# A helical minibinder on a Sphingomonas STAS/SEC14 domain

The surface covered by the binder, on a STAS/SEC14 domain-containing protein from Sphingomonas, consists of neighbouring loops and the helices beside them, with hydrophobic side chains in the middle and charged ones around the edge. The structures and binding outcomes described here were all computed, and none has been checked by experiment.

Target sequence: MHTITTDLATGIIEVDASGFWTIEHVEEFLRDLEREGRRVLATGKRHMLLCNFSKSAIQPQEVIAMLQRAAVTMPLKSRKVALYTDGKLARLQVKRIASVRDDMAVFDDRETALAWMLADAPV

Starting binder, 81 residues: SKETAKEIEKKLEGEEMMEDFLKALEEVVEAAQREDYKKARKILLDLYPEKKDKYSPEAFAIFFKFVKAFIKDIKEQIAAQ

Predicted structure:
Amino acid sequence: MHTITTDLATGIIEVDASGFWTIEHVEEFLRDLEREGRRVLATGKRHMLLCNFSKSAIQPQEVIAMLQRAAVTMPLKSRKVALYTDGKLARLQVKRIASVRDDMAVFDDRETALAWMLADAPV
Amino acid sequence: SKETAKEIEKKLEGEEMMEDFLKALEEVVEAAQREDYKKARKILLDLYPEKKDKYSPEAFAIFFKFVKAFIKDIKEQIAAQ
């Protein structure tokens, strides 16, 4: 299961992941994410992703592989992606997702993830 | 099951063991989501001969207990659909 909350003022899309996902669930998630990214783009900015994996199960390999591919191939890419979880096994799993882009990073909690996301100076 | 995950993480003997067990767990979860419990069992049974020289019997026993809890969670999720 997933929930998505979009803050149009900041351009931050917050994702909460829970339970075990299927390939069909990833497809639904990616459609929802693309829709929210376009909503932010319509305000004149590129979105950022804040993804909570603390309630996520350990996902099957095919789900992780699909998320890795999507991070590279999605038409509307985020400026930055922060993923966080308080589980060590889950952290290893999300690190594989983050490894495909230099603007993706993994954290132990929301506070450090959000601080990293907001550290950029406006240019 | 989240409490069980943290318990097993305390008893894993390092990053290499965590990665080996994570890989096996990912394959087991994938098989169990397809209700292919024969394959899930085979993955677990094959793991011990492959890694027995690297990790203690206690580490394997704890990991197998953890995997049983994961399979139970998957069965419950499928039944709720």

In the starting model, binder helix 2 lay across target F20, I58, P60, L89 and L92, with helix 4 alongside and helix 1 reaching target D86, K88 and L89. Each variant was made from, and compared with, the best design so far, called the parent.

## Target F20 and the polar rim

Introducing R34E and I74M into the binder greatly decreased its predicted affinity. Binder R34 had formed a salt bridge with target E62, and I74 had rested on target F20. The variant could not be placed reliably. A glutamate facing E62 would plausibly be repelled, although the methionine may have contributed too.

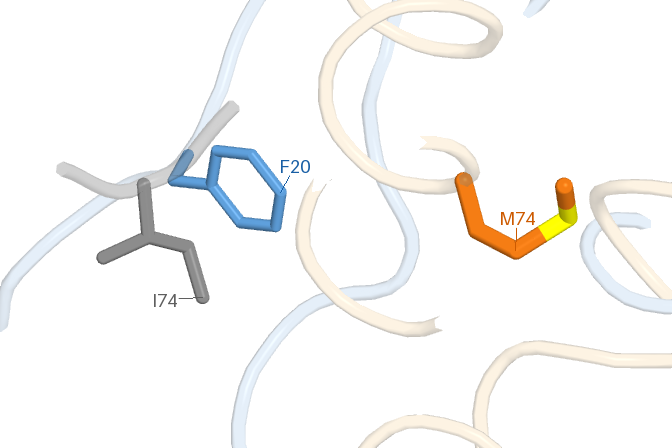
I74M near target F20, with the variant laid onto the parent's pose; the old side chain is gray, the new one orange and target residues blue. In every panel, a dashed line is a polar contact in that particular model; the text counts only contacts that most of the models share.

Predicted engagement of the target by the E30D and F70P variant waned, and its pose was uncertain. Binder E30 had touched target P60 and the like-charged E62, while F70 had covered target F20 and I58. Proline removes that ring and probably distorts helix 4, but its effect was not separated from the aspartate's.

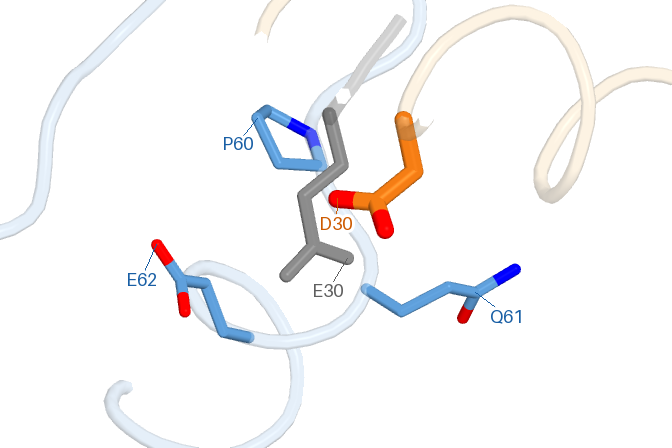
E30D beside target P60, Q61 and E62.

Following K6R, the target was predicted to be bound about as well as by the parent. Arginine kept the salt bridge from helix 1 to target D86, so either positive side chain seemed to serve. Binder F66 lost its contact with target L89 at no evident cost.

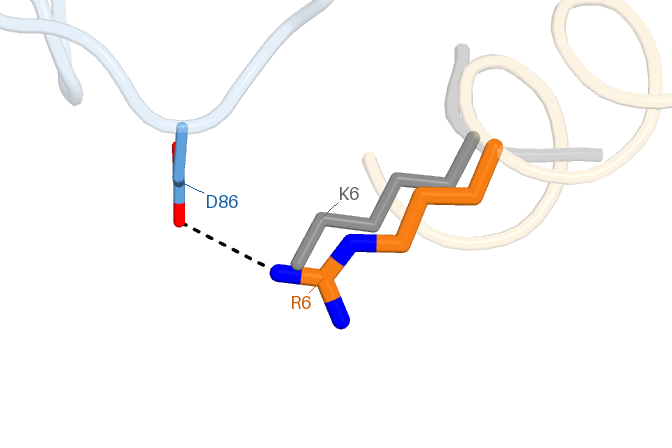
K6R beside target D86.

When the binder carried E9Y and E26Y, its computed affinity fell sharply. Binder E9 had hydrogen-bonded to the backbone of target K88 and L89, and E26 had paired with target Q93 and R96. No dependable pose emerged. Bulky, neutral tyrosines presumably could not replace one or both carboxylates.

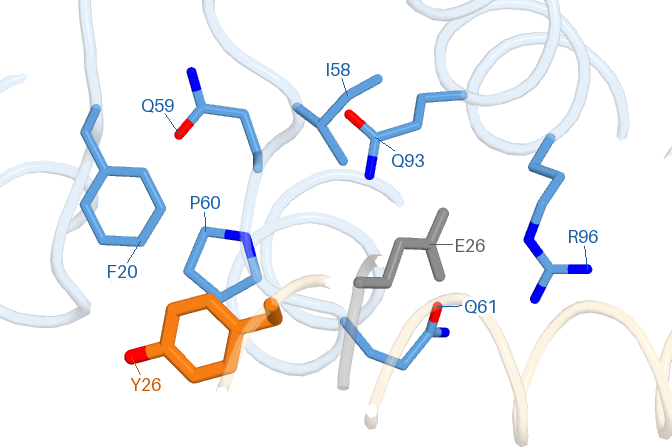
E26Y among target I58, Q61, Q93, R96 and their neighbours.

## Target I58 and the helix beginning at K88

Relative to the parent, L25T greatly strengthened the predicted association. This helix 2 position touched target I58 both before and after. The gains came elsewhere: binder E9 added a hydrogen bond to the backbone of target A90, and the backbones of binder K10 and L12 bonded to target K88. Binder E30 also stopped pressing against target E62. The smaller side chain may have let the binder settle differently, and this variant became the parent.

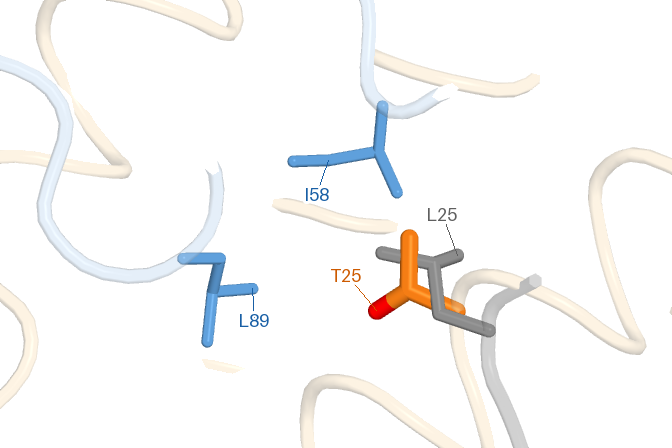
L25T with target I58 and L89.

Introducing I8L and E9D increased the predicted affinity. Binder L8 reached target L89, where isoleucine had made no steady contact. D9 lay against target G87 and K88 and hydrogen-bonded with K88, giving up the glutamate's bonds to L89 and A90, while binder L12 and M18 closed onto K88. A short carboxylate suits the exposed backbone amides at the start of a helix, though neither substitution was tested alone. Both were carried forward with L25T.

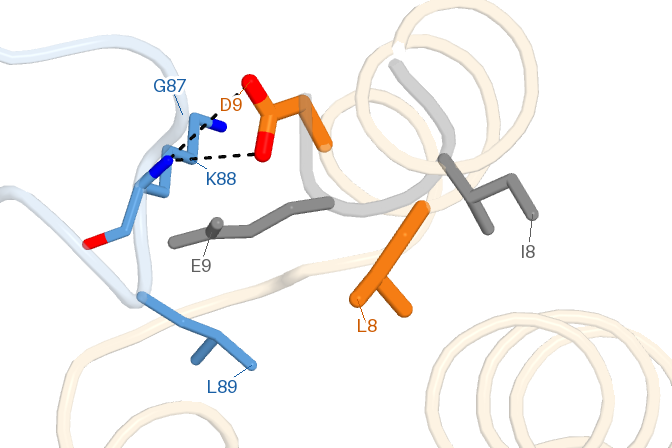
E9D and I8L with target G87, K88 and L89, the old binder laid onto the new pose.

Modelled engagement by the M18E and F66Y variant persisted essentially unchanged, and the parent was kept. Binder position 18 retained target K88 but lost L89, while Y66 met L89 as phenylalanine had. An acid near the lysine may have offset the lost hydrophobic contact.

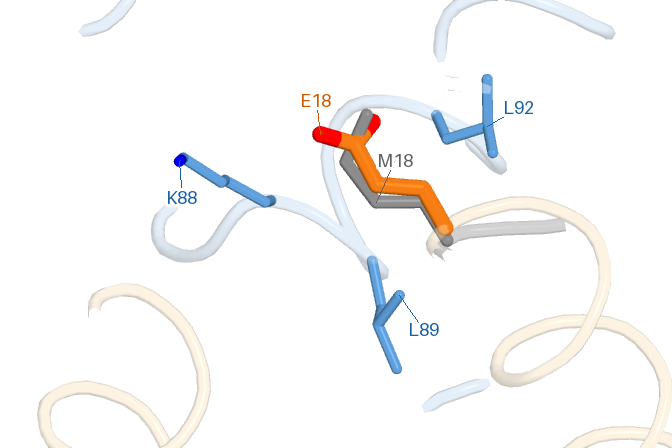
M18E with target K88, L89 and L92.

Following D9E and F66L, predicted binding was far worse than the parent's. Glutamate regained the backbone bond to target L89, yet L66 only grazed that leucine. Binder L12 came away from target K88 and L89, and binder F21 from L89. Looser packing around L89 seemed the likely cost, and either substitution could have caused it.

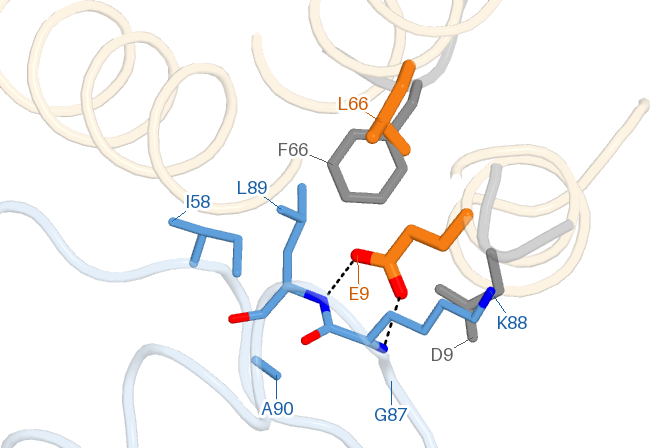
D9E and F66L with target I58 and G87 through A90.

With D9S and Q33M in the binder, its expected affinity fell steeply. Serine held none of the aspartate's contacts, and binder L12, F21 and L22 lost packing against target K88 or L89. M33 touched target F20 and P60 but lacked the glutamine's hydrogen bond to the backbone of target W21. Polar anchors had thus gone at both ends of the interface.

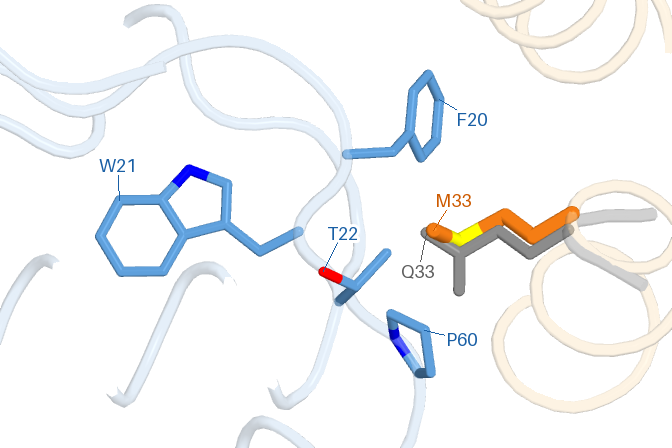
Q33M with target F20, W21, T22 and P60.

## Across the site, from target K88 to F20

Relative to the parent, D9T and F70D greatly weakened the modelled association, leaving no trustworthy pose. Threonine removed the carboxylate beside target K88, and aspartate put a charge where binder F70 had covered target F20, A57 and I58. Burying that charge would probably be expensive.

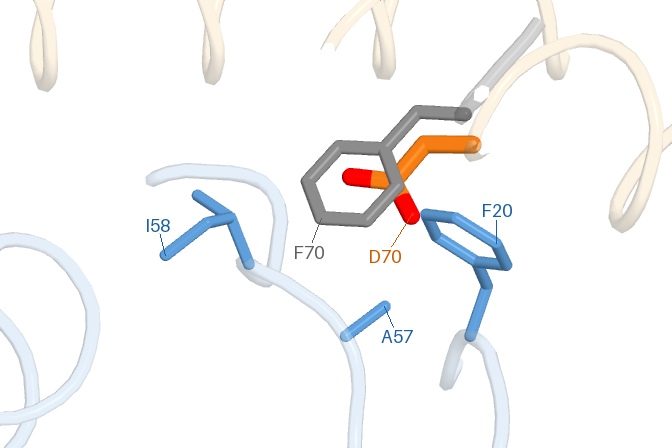
F70D near target F20, A57 and I58, with the variant laid onto the parent's pose.

Introducing D9W and T25I sharply decreased the predicted affinity. Tryptophan leaned on target L89 without the aspartate's hydrogen bonds to K88, and binder L12 and F21 lost their hold on L89. I25 still touched target I58, but binder E30 again met target E62, as it had with leucine at 25. Added bulk at either position may have shifted the binder.

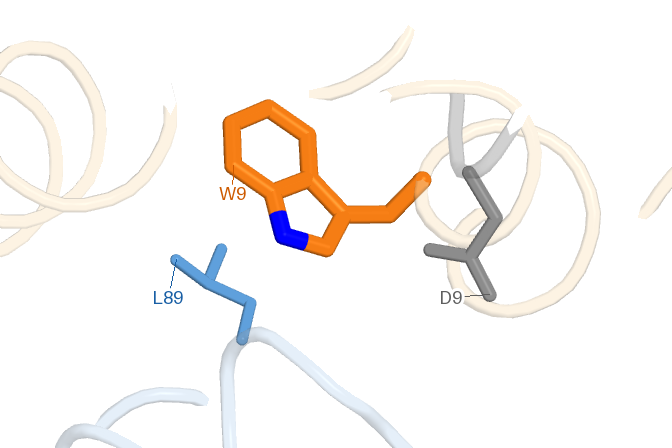
D9W with target L89, the old binder laid onto the new pose.

Predicted engagement by the D9W and L22Q variant waned severely, and no reliable arrangement was found. Besides removing the aspartate at target K88, this pair put a polar amide where binder L22 had nestled among target I58, L89, L92 and Q93, probably a poor match for that largely hydrophobic patch.

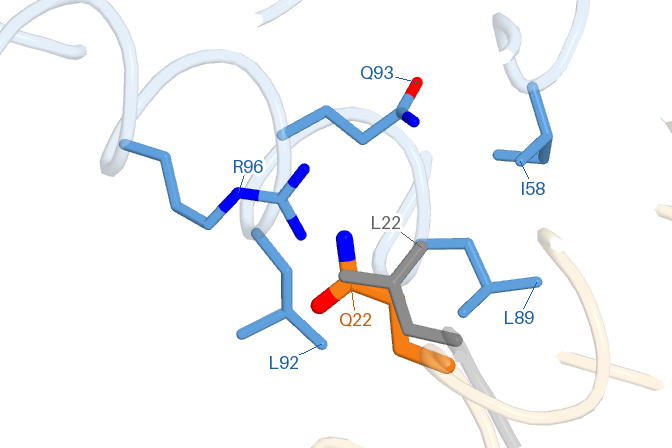
L22Q among target I58, L89, L92, Q93 and R96.

Following M18E and I74V, the target was predicted to be bound less well than by the parent. Binder E18 again kept target K88 and lost L89, while V74 still reached target F20. Since M18E had been tolerated alongside F66Y, the shorter valine was the likelier cause, unless that tyrosine had masked a penalty.

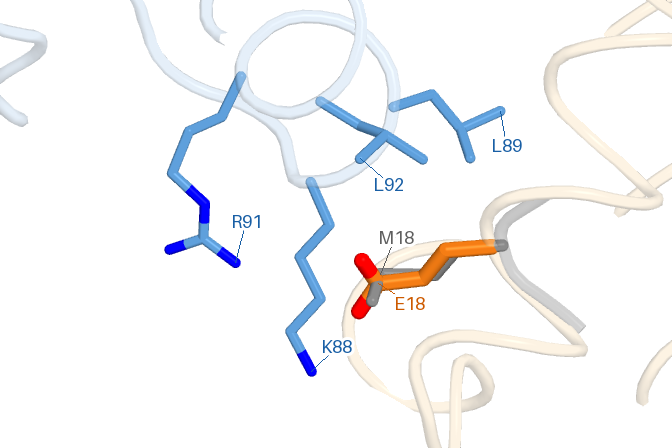
M18E with target K88, L89, R91 and L92.

When the binder carried E26P and F70Y, its computed affinity fell a long way, and its placement became uncertain. Proline removed the partner of target Q93 and R96 and may have kinked helix 2. Tyrosine added a hydroxyl to the ring that had lain on target F20, A57 and I58, with unknown effect of its own.

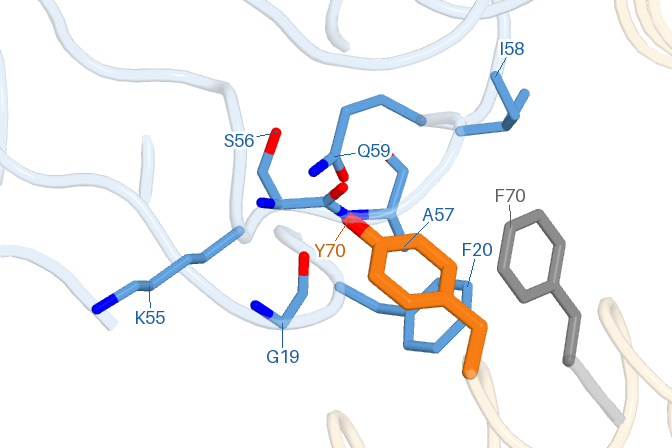
F70Y near target F20, A57, I58 and their neighbours, with the variant laid onto the parent's pose.

Relative to the parent, D9I alone greatly weakened the predicted association. Isoleucine still touched target K88, but the hydrogen bonds vanished, as did the packing of binder L12 on K88 and L89 and of binder F21 on L89. This was the cleanest sign that the aspartate helped hold the surrounding hydrophobic contacts in place.

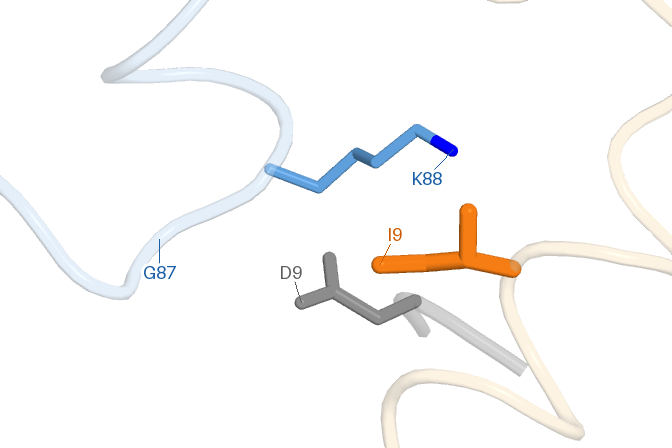
D9I with target G87 and K88.

## The hydrophobic surface on either side of target I58

Introducing L22H greatly decreased the predicted affinity and left no convincing pose. The binder's leucine had fitted among target I58, L89, L92 and Q93. Histidine, like the glutamine tried earlier, is more polar and differently shaped, and probably could not fill that space favourably.

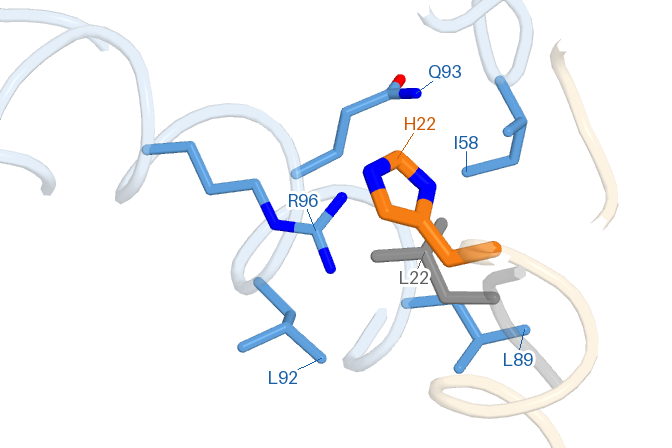
L22H among target I58, L89, L92, Q93 and R96, with the variant laid onto the parent's pose.

Predicted engagement by the L44A and F70I variant intensified, and both substitutions were kept. Binder position 44, in helix 3, made no steady target contact in either form. I70 retained target F20 but gave up A57 and I58. The contacts did not explain the gain, and neither substitution could be credited separately.

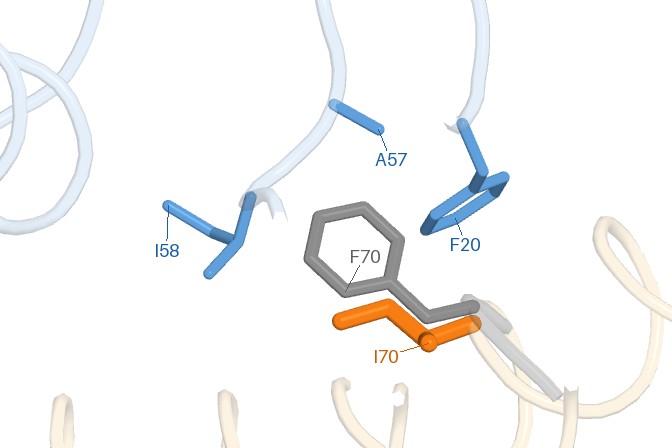
F70I with target F20, A57 and I58.

## The whole interface

The best design carried I8L, E9D, L25T, L44A and F70I. Its interface was modelled with confidence, and it was predicted to bind far better than the start.

Final sequence: SKETAKELDKKLEGEEMMEDFLKATEEVVEAAQREDYKKARKIALDLYPEKKDKYSPEAFAIFFKFVKAIIKDIKEQIAAQ

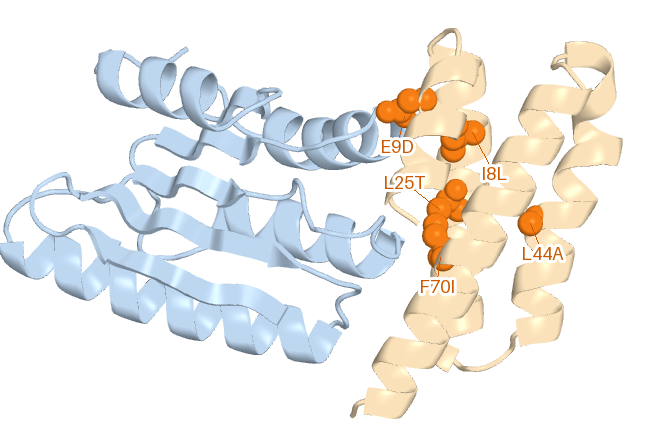
The final complex, with the target pale blue, the binder pale orange and side chains that differ from the start as orange spheres.

The predictions favoured a hydrophobic centre held by polar anchors. In the centre, that meant leucine at binder position 22, with binder L12, M18, F21 and an aromatic residue at 66 around target L89. Threonine was preferred to leucine at binder 25, opposite target I58, and nonpolar side chains at binder 29, 70 and 74 covered target F20, with no need for a ring at 70. The anchors were binder D9 at target K88, binder E26 at target Q93 and R96, and binder Q33 and Q77 on the backbone of target W21 and F20.

The clearest things to avoid were isoleucine at binder 9 and histidine at 22. Paired substitutions also argued, less directly, against other replacements for D9, prolines in the contacting helices, a charge at 70, smaller side chains at 66 or 74, and an acid at 34 facing target E62.